The target was a chemoreceptor zinc-binding domain-containing protein from a Bryobacteraceae bacterium.

Target sequence: MDAKVMAKRSELVSMVRRAISSHIRWRAYAQGLVAGVPVTEDKLPVAHTECRFGKWYFGEGMSAFGHLQIFKDIQGPHETLHAVYAQIHELVSRQRLAEAEAKLAQLTAISRTLIEQLELLEAEVGSR

Starting nanobody, numbered sequentially rather than by an antibody scheme: EVQLVESGGGLVQAGGSLRLSCVASGITLSGLILAWYRQPPGNERDWVATIVDGSTYYADSVKGRFTVSRDNAKNTLYLQMNSLEPEDTATYYCWDILNNIWGQGTLVTVSS

A model of the two together, with the target as the first chain:
Amino acid sequence: MDAKVMAKRSELVSMVRRAISSHIRWRAYAQGLVAGVPVTEDKLPVAHTECRFGKWYFGEGMSAFGHLQIFKDIQGPHETLHAVYAQIHELVSRQRLAEAEAKLAQLTAISRTLIEQLELLEAEVGSR
Amino acid sequence: EVQLVESGGGLVQAGGSLRLSCVASGITLSGLILAWYRQPPGNERDWVATIVDGSTYYADSVKGRFTVSRDNAKNTLYLQMNSLEPEDTATYYCWDILNNIWGQGTLVTVSS
């Protein structure tokens, strides 16, 4: 395996691991919101295209790995996680805490699905 | 056993409309987060749309043409597809994102 292929594989694995870590943190931020913990500016909702992983996903990631089914499957859960986080943030801001708690259960399940998909992507790329 | 079964696919002329159904059994659709994906012949599955309670989200390629809705009494998810184009030809799948369960798909063919 030449150095260029190894460097590309390493870049993908690193991005995927950061995505897993960051989306575990988004789950924790959501838990804090529902529990009444104020969020700092860097934990405010962002569009799925504007997080670090999203920018990579629709750019270099898609160009390099858009031929992989597991890569393409990720788009739905990823966009949905960001959308539900924004819904939780809005509900908490309006003091609709019971509804926010119900959404937290949904976000937790989406996060699990997304992390499973990211782990499959990591394994697929690592086996190449 | 939890199952999702798509139906309503078929042959339609460009510019036409079609409504797909995804019927759940073994689980209640209310409270789920559901998505439509489509797989063009010889290609990977692409995200089409997601519904979260009353909120819907769409891929840019289908915005304004496709509508997702849900009938909880019938335990059914719908995809209304309008202004169909040959590029919409695909097998359409529904996906329960919360439980990671896929349907078997229904084929839509749009003739030019």

All structures and binding effects described here were predicted by computation, and none was measured.

When W95→I + I97→T was applied to the starting nanobody, binding was predicted to weaken greatly. In the binder's CDR3, W95 had rested against target residues P77, T113 and Q117, while I97 had touched P77, I110 and T113 and hydrogen-bonded to T113 through its backbone. The variant could not be placed reliably on the target. Both swaps removed nonpolar bulk, a plausible cause, although their effects could not be separated. The starting sequence remained the parent, the best design so far.

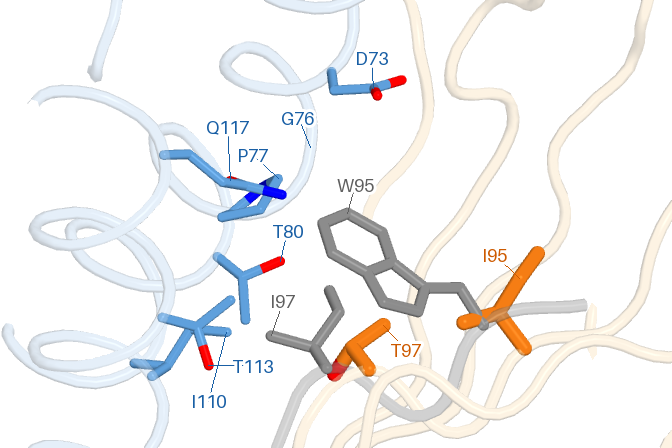
W95→I + I97→T, with old side chains in gray, new ones in orange and target residues, including P77, T113 and Q117, in blue. In every panel, a dashed line is a polar contact in that particular model; the discussion ignores those that don't recur across predictions.

Under I97→Q + L98→T, predicted affinity moved downward. The binder's L98 had lain against target Q106 and A109, extending the patch covered by I97. Two polar side chains probably suited this stretch of helical surface less well than two aliphatic ones, but the variant's pose was too uncertain to show how. Neither swap was kept.

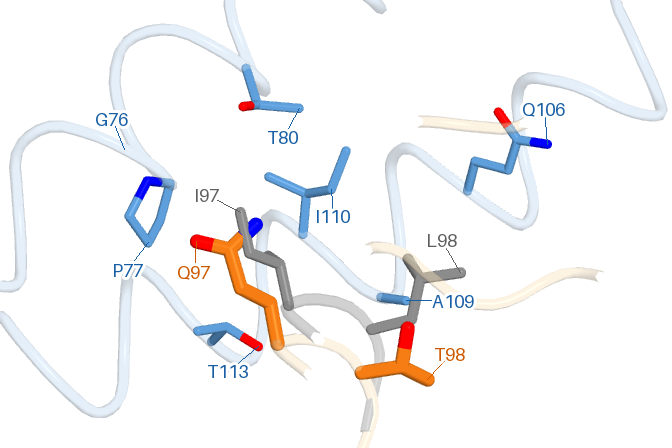
I97→Q + L98→T near target P77, Q106, A109, I110 and T113.

The design with G31→Y + N100→A showed a steep predicted decline from the parent. Both binder residues had been peripheral, G31 in CDR1 grazing target Q106, and N100 in CDR3 grazing T113, E116 and Q117. Such faint contacts did not explain the result, and no dependable complex emerged. A bulky ring in place of glycine might have disturbed CDR1, but either swap could have been responsible, and both were dropped.

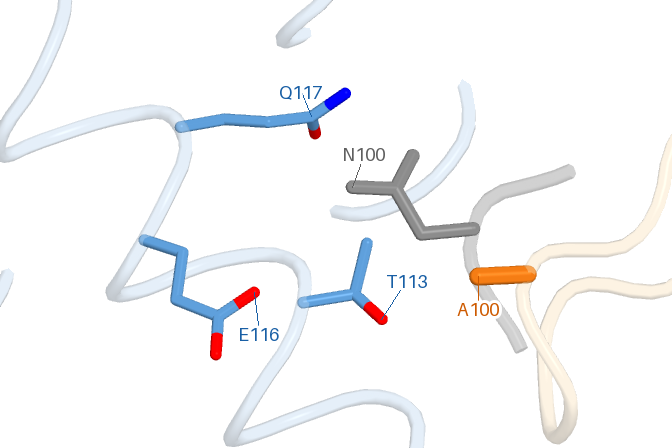
N100→A beside target T113, E116 and Q117.

Y57→R, compared with the parent, produced much looser binding in the model. The CDR2 tyrosine had covered target A83 and formed a hydrogen bond with Q87, whereas the arginine design found no well-defined position. The methyl group of an alanine offers nothing to a positive charge, so arginine was probably a poor cover for this spot. Tyrosine was retained.

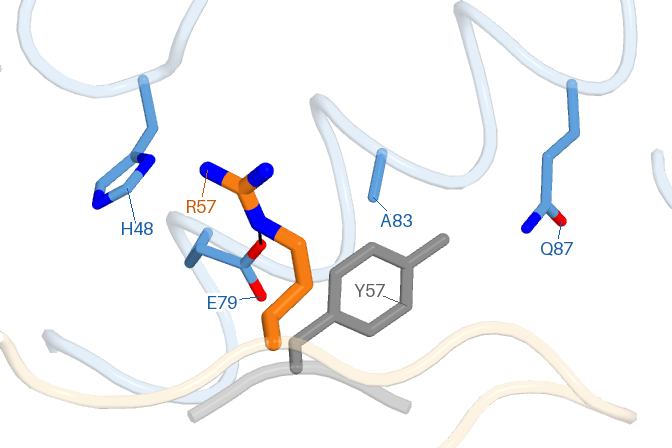
Y57→R with target H48, E79, A83 and Q87.

Between I33→L + I97→R and the parent, the predicted advantage lay heavily with the parent. The binder's I33, in CDR1, had met target T80, Q106 and I110, sharing I110 with I97. Leucine altered the branching at one position, and arginine brought a charge to a largely nonpolar contact at the other. The charge seemed the likelier problem, though no trustworthy pose was available and neither swap was isolated. The parent stood.

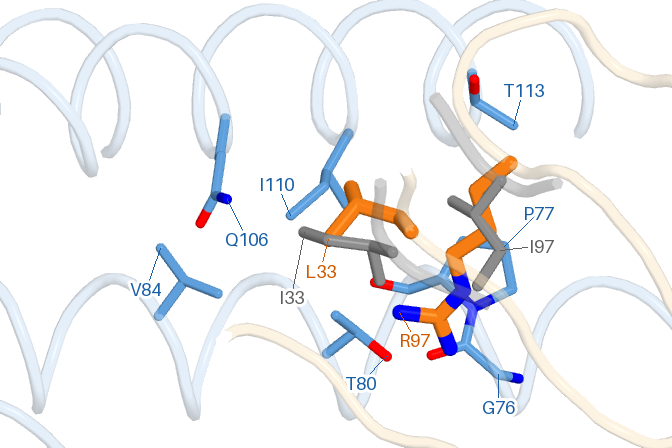
I33→L + I97→R, laid onto the parent's pose, among target P77, T80, Q106, I110 and T113.

For binding to the target, I33→V was predicted to be beneficial. Valine, shorter by one carbon, kept the contact with target I110 and gave up those with T80 and Q106. The contacts alone did not account for the gain, though a smaller branched side chain may have let the neighboring loops settle more comfortably. This design became the parent.

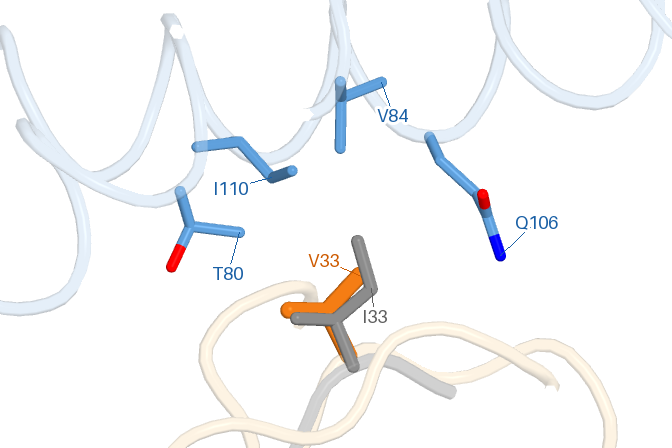
I33→V facing target T80, V84, Q106 and I110.

With Y57→W + I97→M applied, binding was expected to strengthen. Tryptophan stayed over target A83 but lacked the tyrosine's hydrogen bond to Q87. Methionine preserved the backbone hydrogen bond to T113 and the contact with P77, while its packing shifted from I110 and T113 to G76. Elsewhere, binder R45 picked up contact with target Q69, and binder L98 lost Q106.

A flexible nonpolar chain could plausibly lie close against a helix where glycine leaves room, and an indole offers a broad cover for alanine. The gain could be assigned only to the pair, and both swaps were carried forward.

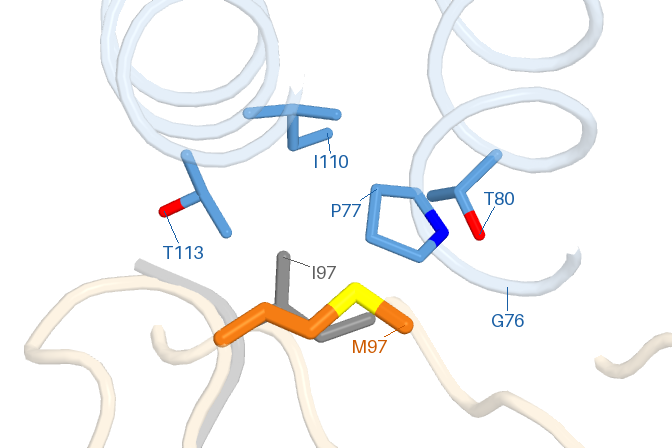
I97→M with target G76, P77, T80, I110 and T113.

Under N100→G, modelled affinity fell sharply. The asparagine had only brushed target E116 and Q117, and glycine made no lasting contact. Binder M97 gained contact with T113, but binder G31 lost the backbone hydrogen bond it had by then formed to Q106. The penalty seemed too large for the local loss, suggesting that glycine loosened CDR3 or shifted the binder's seating. N100 was kept.

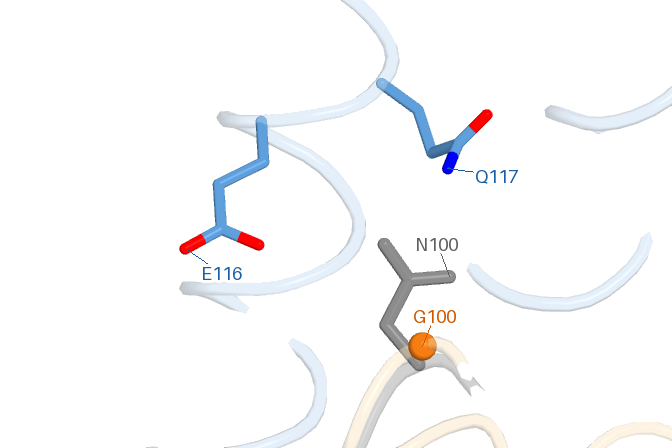
N100→G next to target E116 and Q117.

M97→S brought a large predicted decline from the parent. Methionine had spanned target G76 and P77, and the serine design could not be docked with any certainty. Serine could in principle have made the same backbone hydrogen bond to T113, so the loss of a long nonpolar side chain was the more likely cause. The swap was discarded.

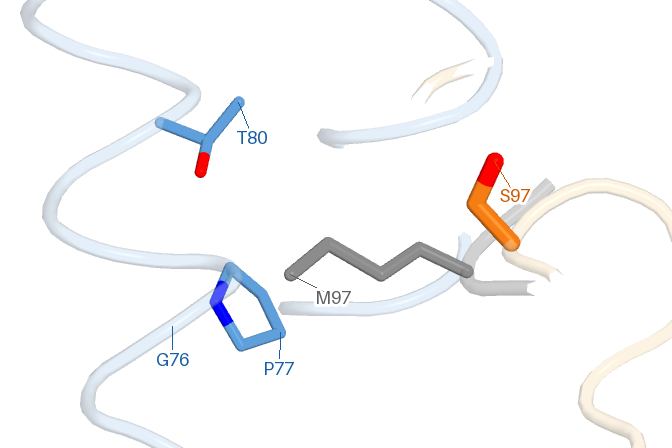
M97→S, superimposed on the parent's pose, near target G76, P77 and T80.

Relative to the parent, W57→F gave looser predicted binding. Where tryptophan had engaged only target A83, phenylalanine reached T80, A83, V84 and Q87, and binder T50 gained a hydrogen bond to T80. Touching more residues therefore did not mean a better design, and the contacts left the decline unexplained. Tryptophan stayed.

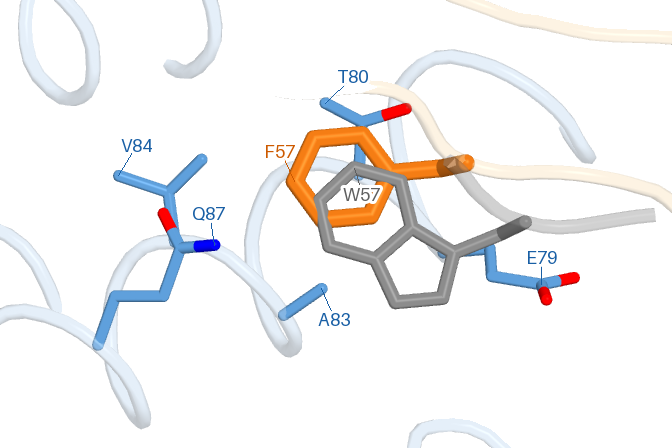
W57→F against target E79, T80, A83, V84 and Q87.

In the comparison of G31→K with the parent, the predictions favored the parent. The backbone hydrogen bond from binder position 31 to target Q106 survived, and binder M97 gained contact with T80, but the lysine side chain found no partner. It may have cost CDR1 a conformation easier for glycine while giving nothing in return. G31 was retained.

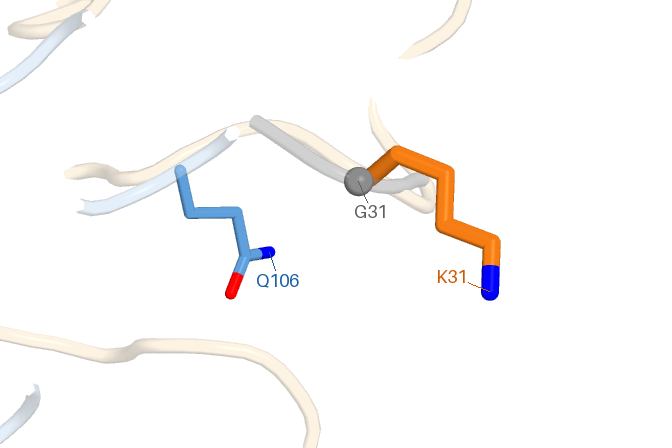
G31→K beside target Q106.

L98→M was predicted to be strongly beneficial for binding. In the parent, leucine touched only target A109, whereas methionine reached both A109 and Q106. Neighboring binder residues also gained contacts, V33 with Q106, M97 with T80 and N100 with T113. The longer, unbranched side chain apparently fitted along the helix and let CDR1 and CDR3 sit more snugly together against the target. This design became the parent, now carrying V33, W57, M97 and M98.

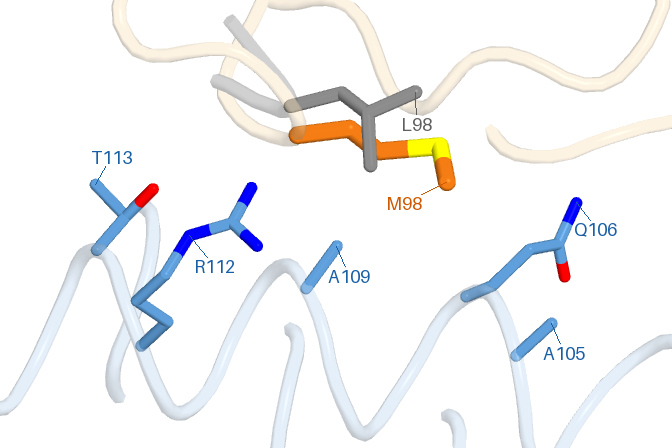
L98→M along target A105, Q106, A109, R112 and T113.

When S55→A + N99→P was introduced, binding was expected to weaken markedly. The binder's S55, in CDR2, had hydrogen-bonded to target Q87, while N99 in CDR3 had no stable contact. Alanine removed the bonding hydroxyl, and proline restricted the backbone directly after M97 and M98. Either could have done the damage, and the predicted complex was too doubtful to distinguish them. Neither swap was adopted.

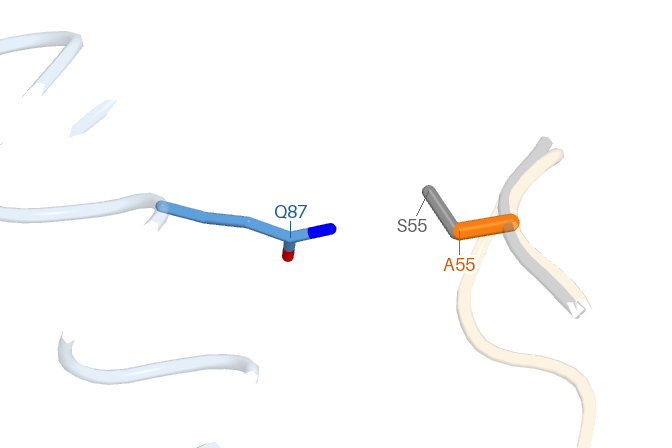
S55→A, laid onto the parent's pose, near target Q87.

Under D53→G, computed affinity dropped a long way. This CDR2 aspartate had formed a salt bridge with target K103 and a hydrogen bond with Q106, and glycine replaced neither. Binder W57 gained contact with Q87, but binder N100 and W102 lost theirs with T113 and D73, respectively. The carboxylate thus appeared to be an anchor whose removal was felt across the interface, and it was kept.

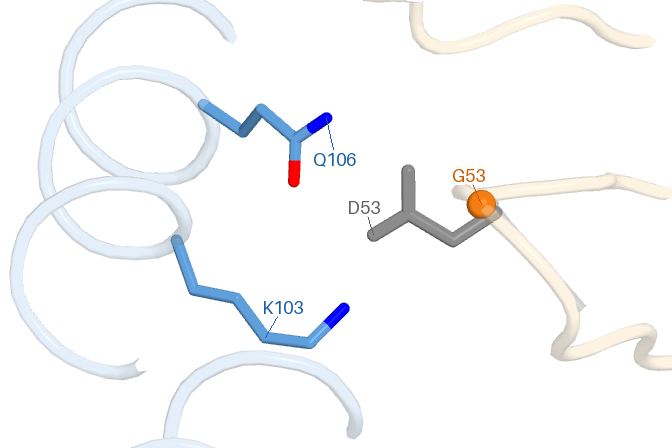
D53→G opposite target K103 and Q106.

The design with W95→H + N99→F fell far below the parent in predicted binding. W95 had bridged target D73, P77, T113 and Q117, but histidine held no persistent contact, and position 99 stayed off the target as phenylalanine. The binder's framework residue Y37 also lost its packing against D73 and its hydrogen bonds to the backbone of D73 and G76, while W57 gained Q87. These losses suggested that the smaller ring could not stand in for tryptophan, although a contribution from F99 could not be excluded. The parent was unchanged.

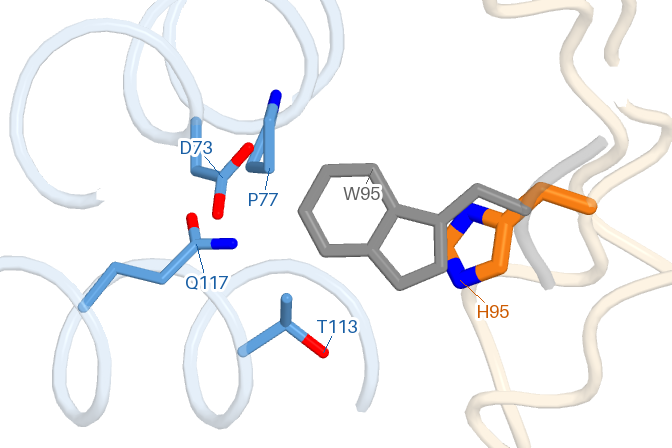
W95→H among target D73, P77, T113 and Q117.

M97→S, this time in the parent containing M98, produced far looser predicted binding. M97 now covered target T80 as well as G76 and P77, and with serine the binder again lacked a credible placement. The methionine next door evidently could not compensate for a short polar residue here, and M97 remained.

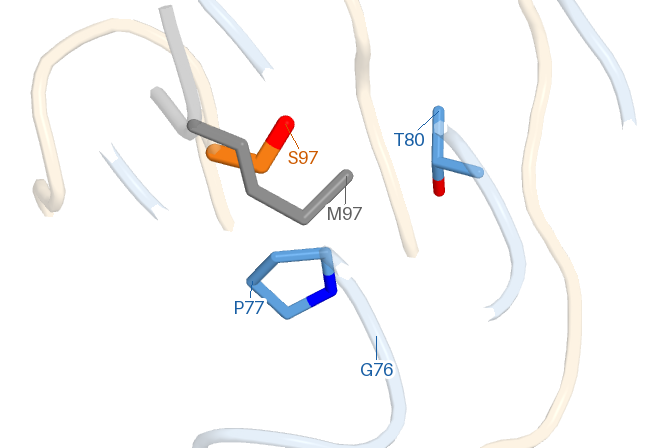
M97→S with target G76, P77 and T80.

Between M97→Q and the parent, the modelled advantage went to the parent. Glutamine kept the backbone hydrogen bond to target T113 and the contact with P77 but lost G76 and T80, the latter being picked up by binder V33. Glutamine approaches methionine in length and fared less badly than serine, which suggested that both reach and a nonpolar tip mattered. The swap was not carried forward.

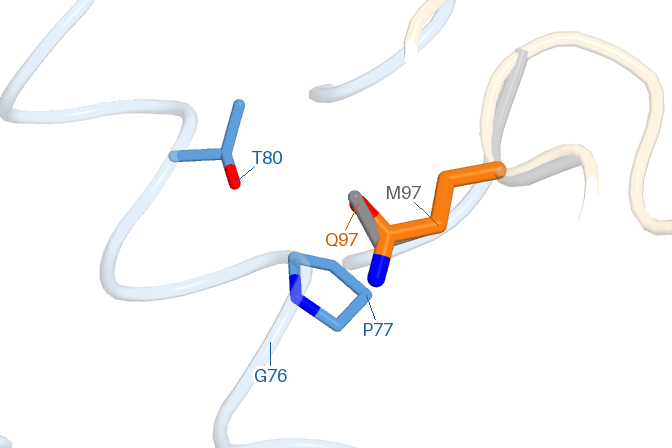
M97→Q facing target G76, P77 and T80.

For predicted binding, W57→L was essentially neutral. Leucine touched target E79 and T80 in addition to A83. Binder T50 gained a hydrogen bond to T80 and M97 gained contact with I110, while N100 lost T113. An aromatic ring was apparently dispensable at position 57, yet hydrophobicity alone could not explain why leucine matched tryptophan when phenylalanine had not. With no clear gain, the parent was retained.

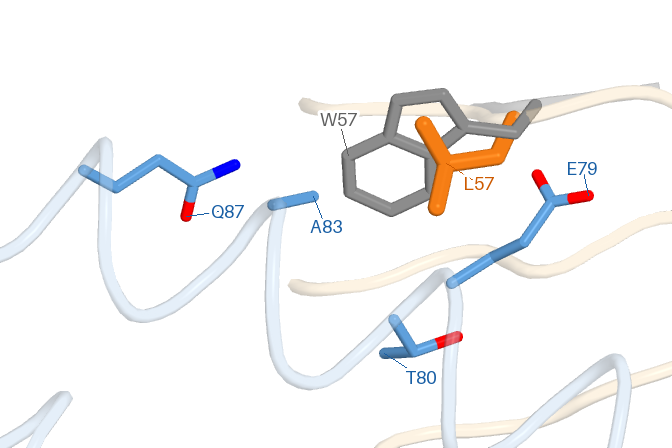
W57→L over target E79, T80, A83 and Q87.

The best design overall carried I33→V + Y57→W + I97→M + L98→M. It was predicted to bind far better than the starting nanobody, and its interface was modelled with confidence.

Final sequence: EVQLVESGGGLVQAGGSLRLSCVASGITLSGLVLAWYRQPPGNERDWVATIVDGSTWYADSVKGRFTVSRDNAKNTLYLQMNSLEPEDTATYYCWDMMNNIWGQGTLVTVSS

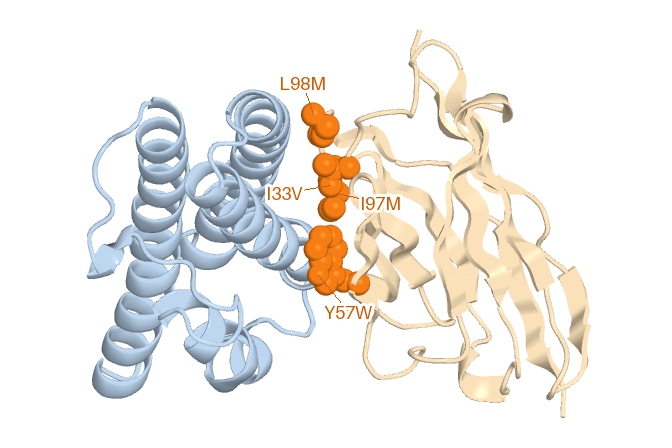
The whole final complex, with the target in pale blue, the binder in pale orange and the side chains that differ from the start as orange spheres.

Taken together, the predictions favored a binder that laid nonpolar CDR3 side chains across the target's helical surface. Binder position 95 was best left as tryptophan, spanning target D73, P77, T113 and Q117, although it was only ever replaced alongside another swap. Position 97 favored a long, nonpolar methionine over G76, P77 and T80, with its backbone bonded to T113. Methionine at 98, against Q106 and A109, gave the largest predicted gain. Nearby, the compact valine was preferred to isoleucine at 33, and tryptophan or leucine served about equally at 57 over target A83.

Around this core, the predictions favored keeping binder D53 paired with target K103 and Q106, along with glycine at 31 and asparagine at 100. The hydrogen bond from binder S55 to target Q87 also seemed worth preserving, though it was never tested alone. In the binder's framework, R45 and D46 formed salt bridges with target D73 and K72, respectively, and Y37, E44, W47 and W102 added further contacts, but none of these was varied.

The models disfavored short or polar side chains at binder position 97, arginine or phenylalanine at 57, lysine at 31 and glycine at 53 or 100. They also cautioned against judging a swap by how many target residues it touched, since valine at 33 improved predicted binding while touching fewer, and phenylalanine at 57 weakened it while touching more.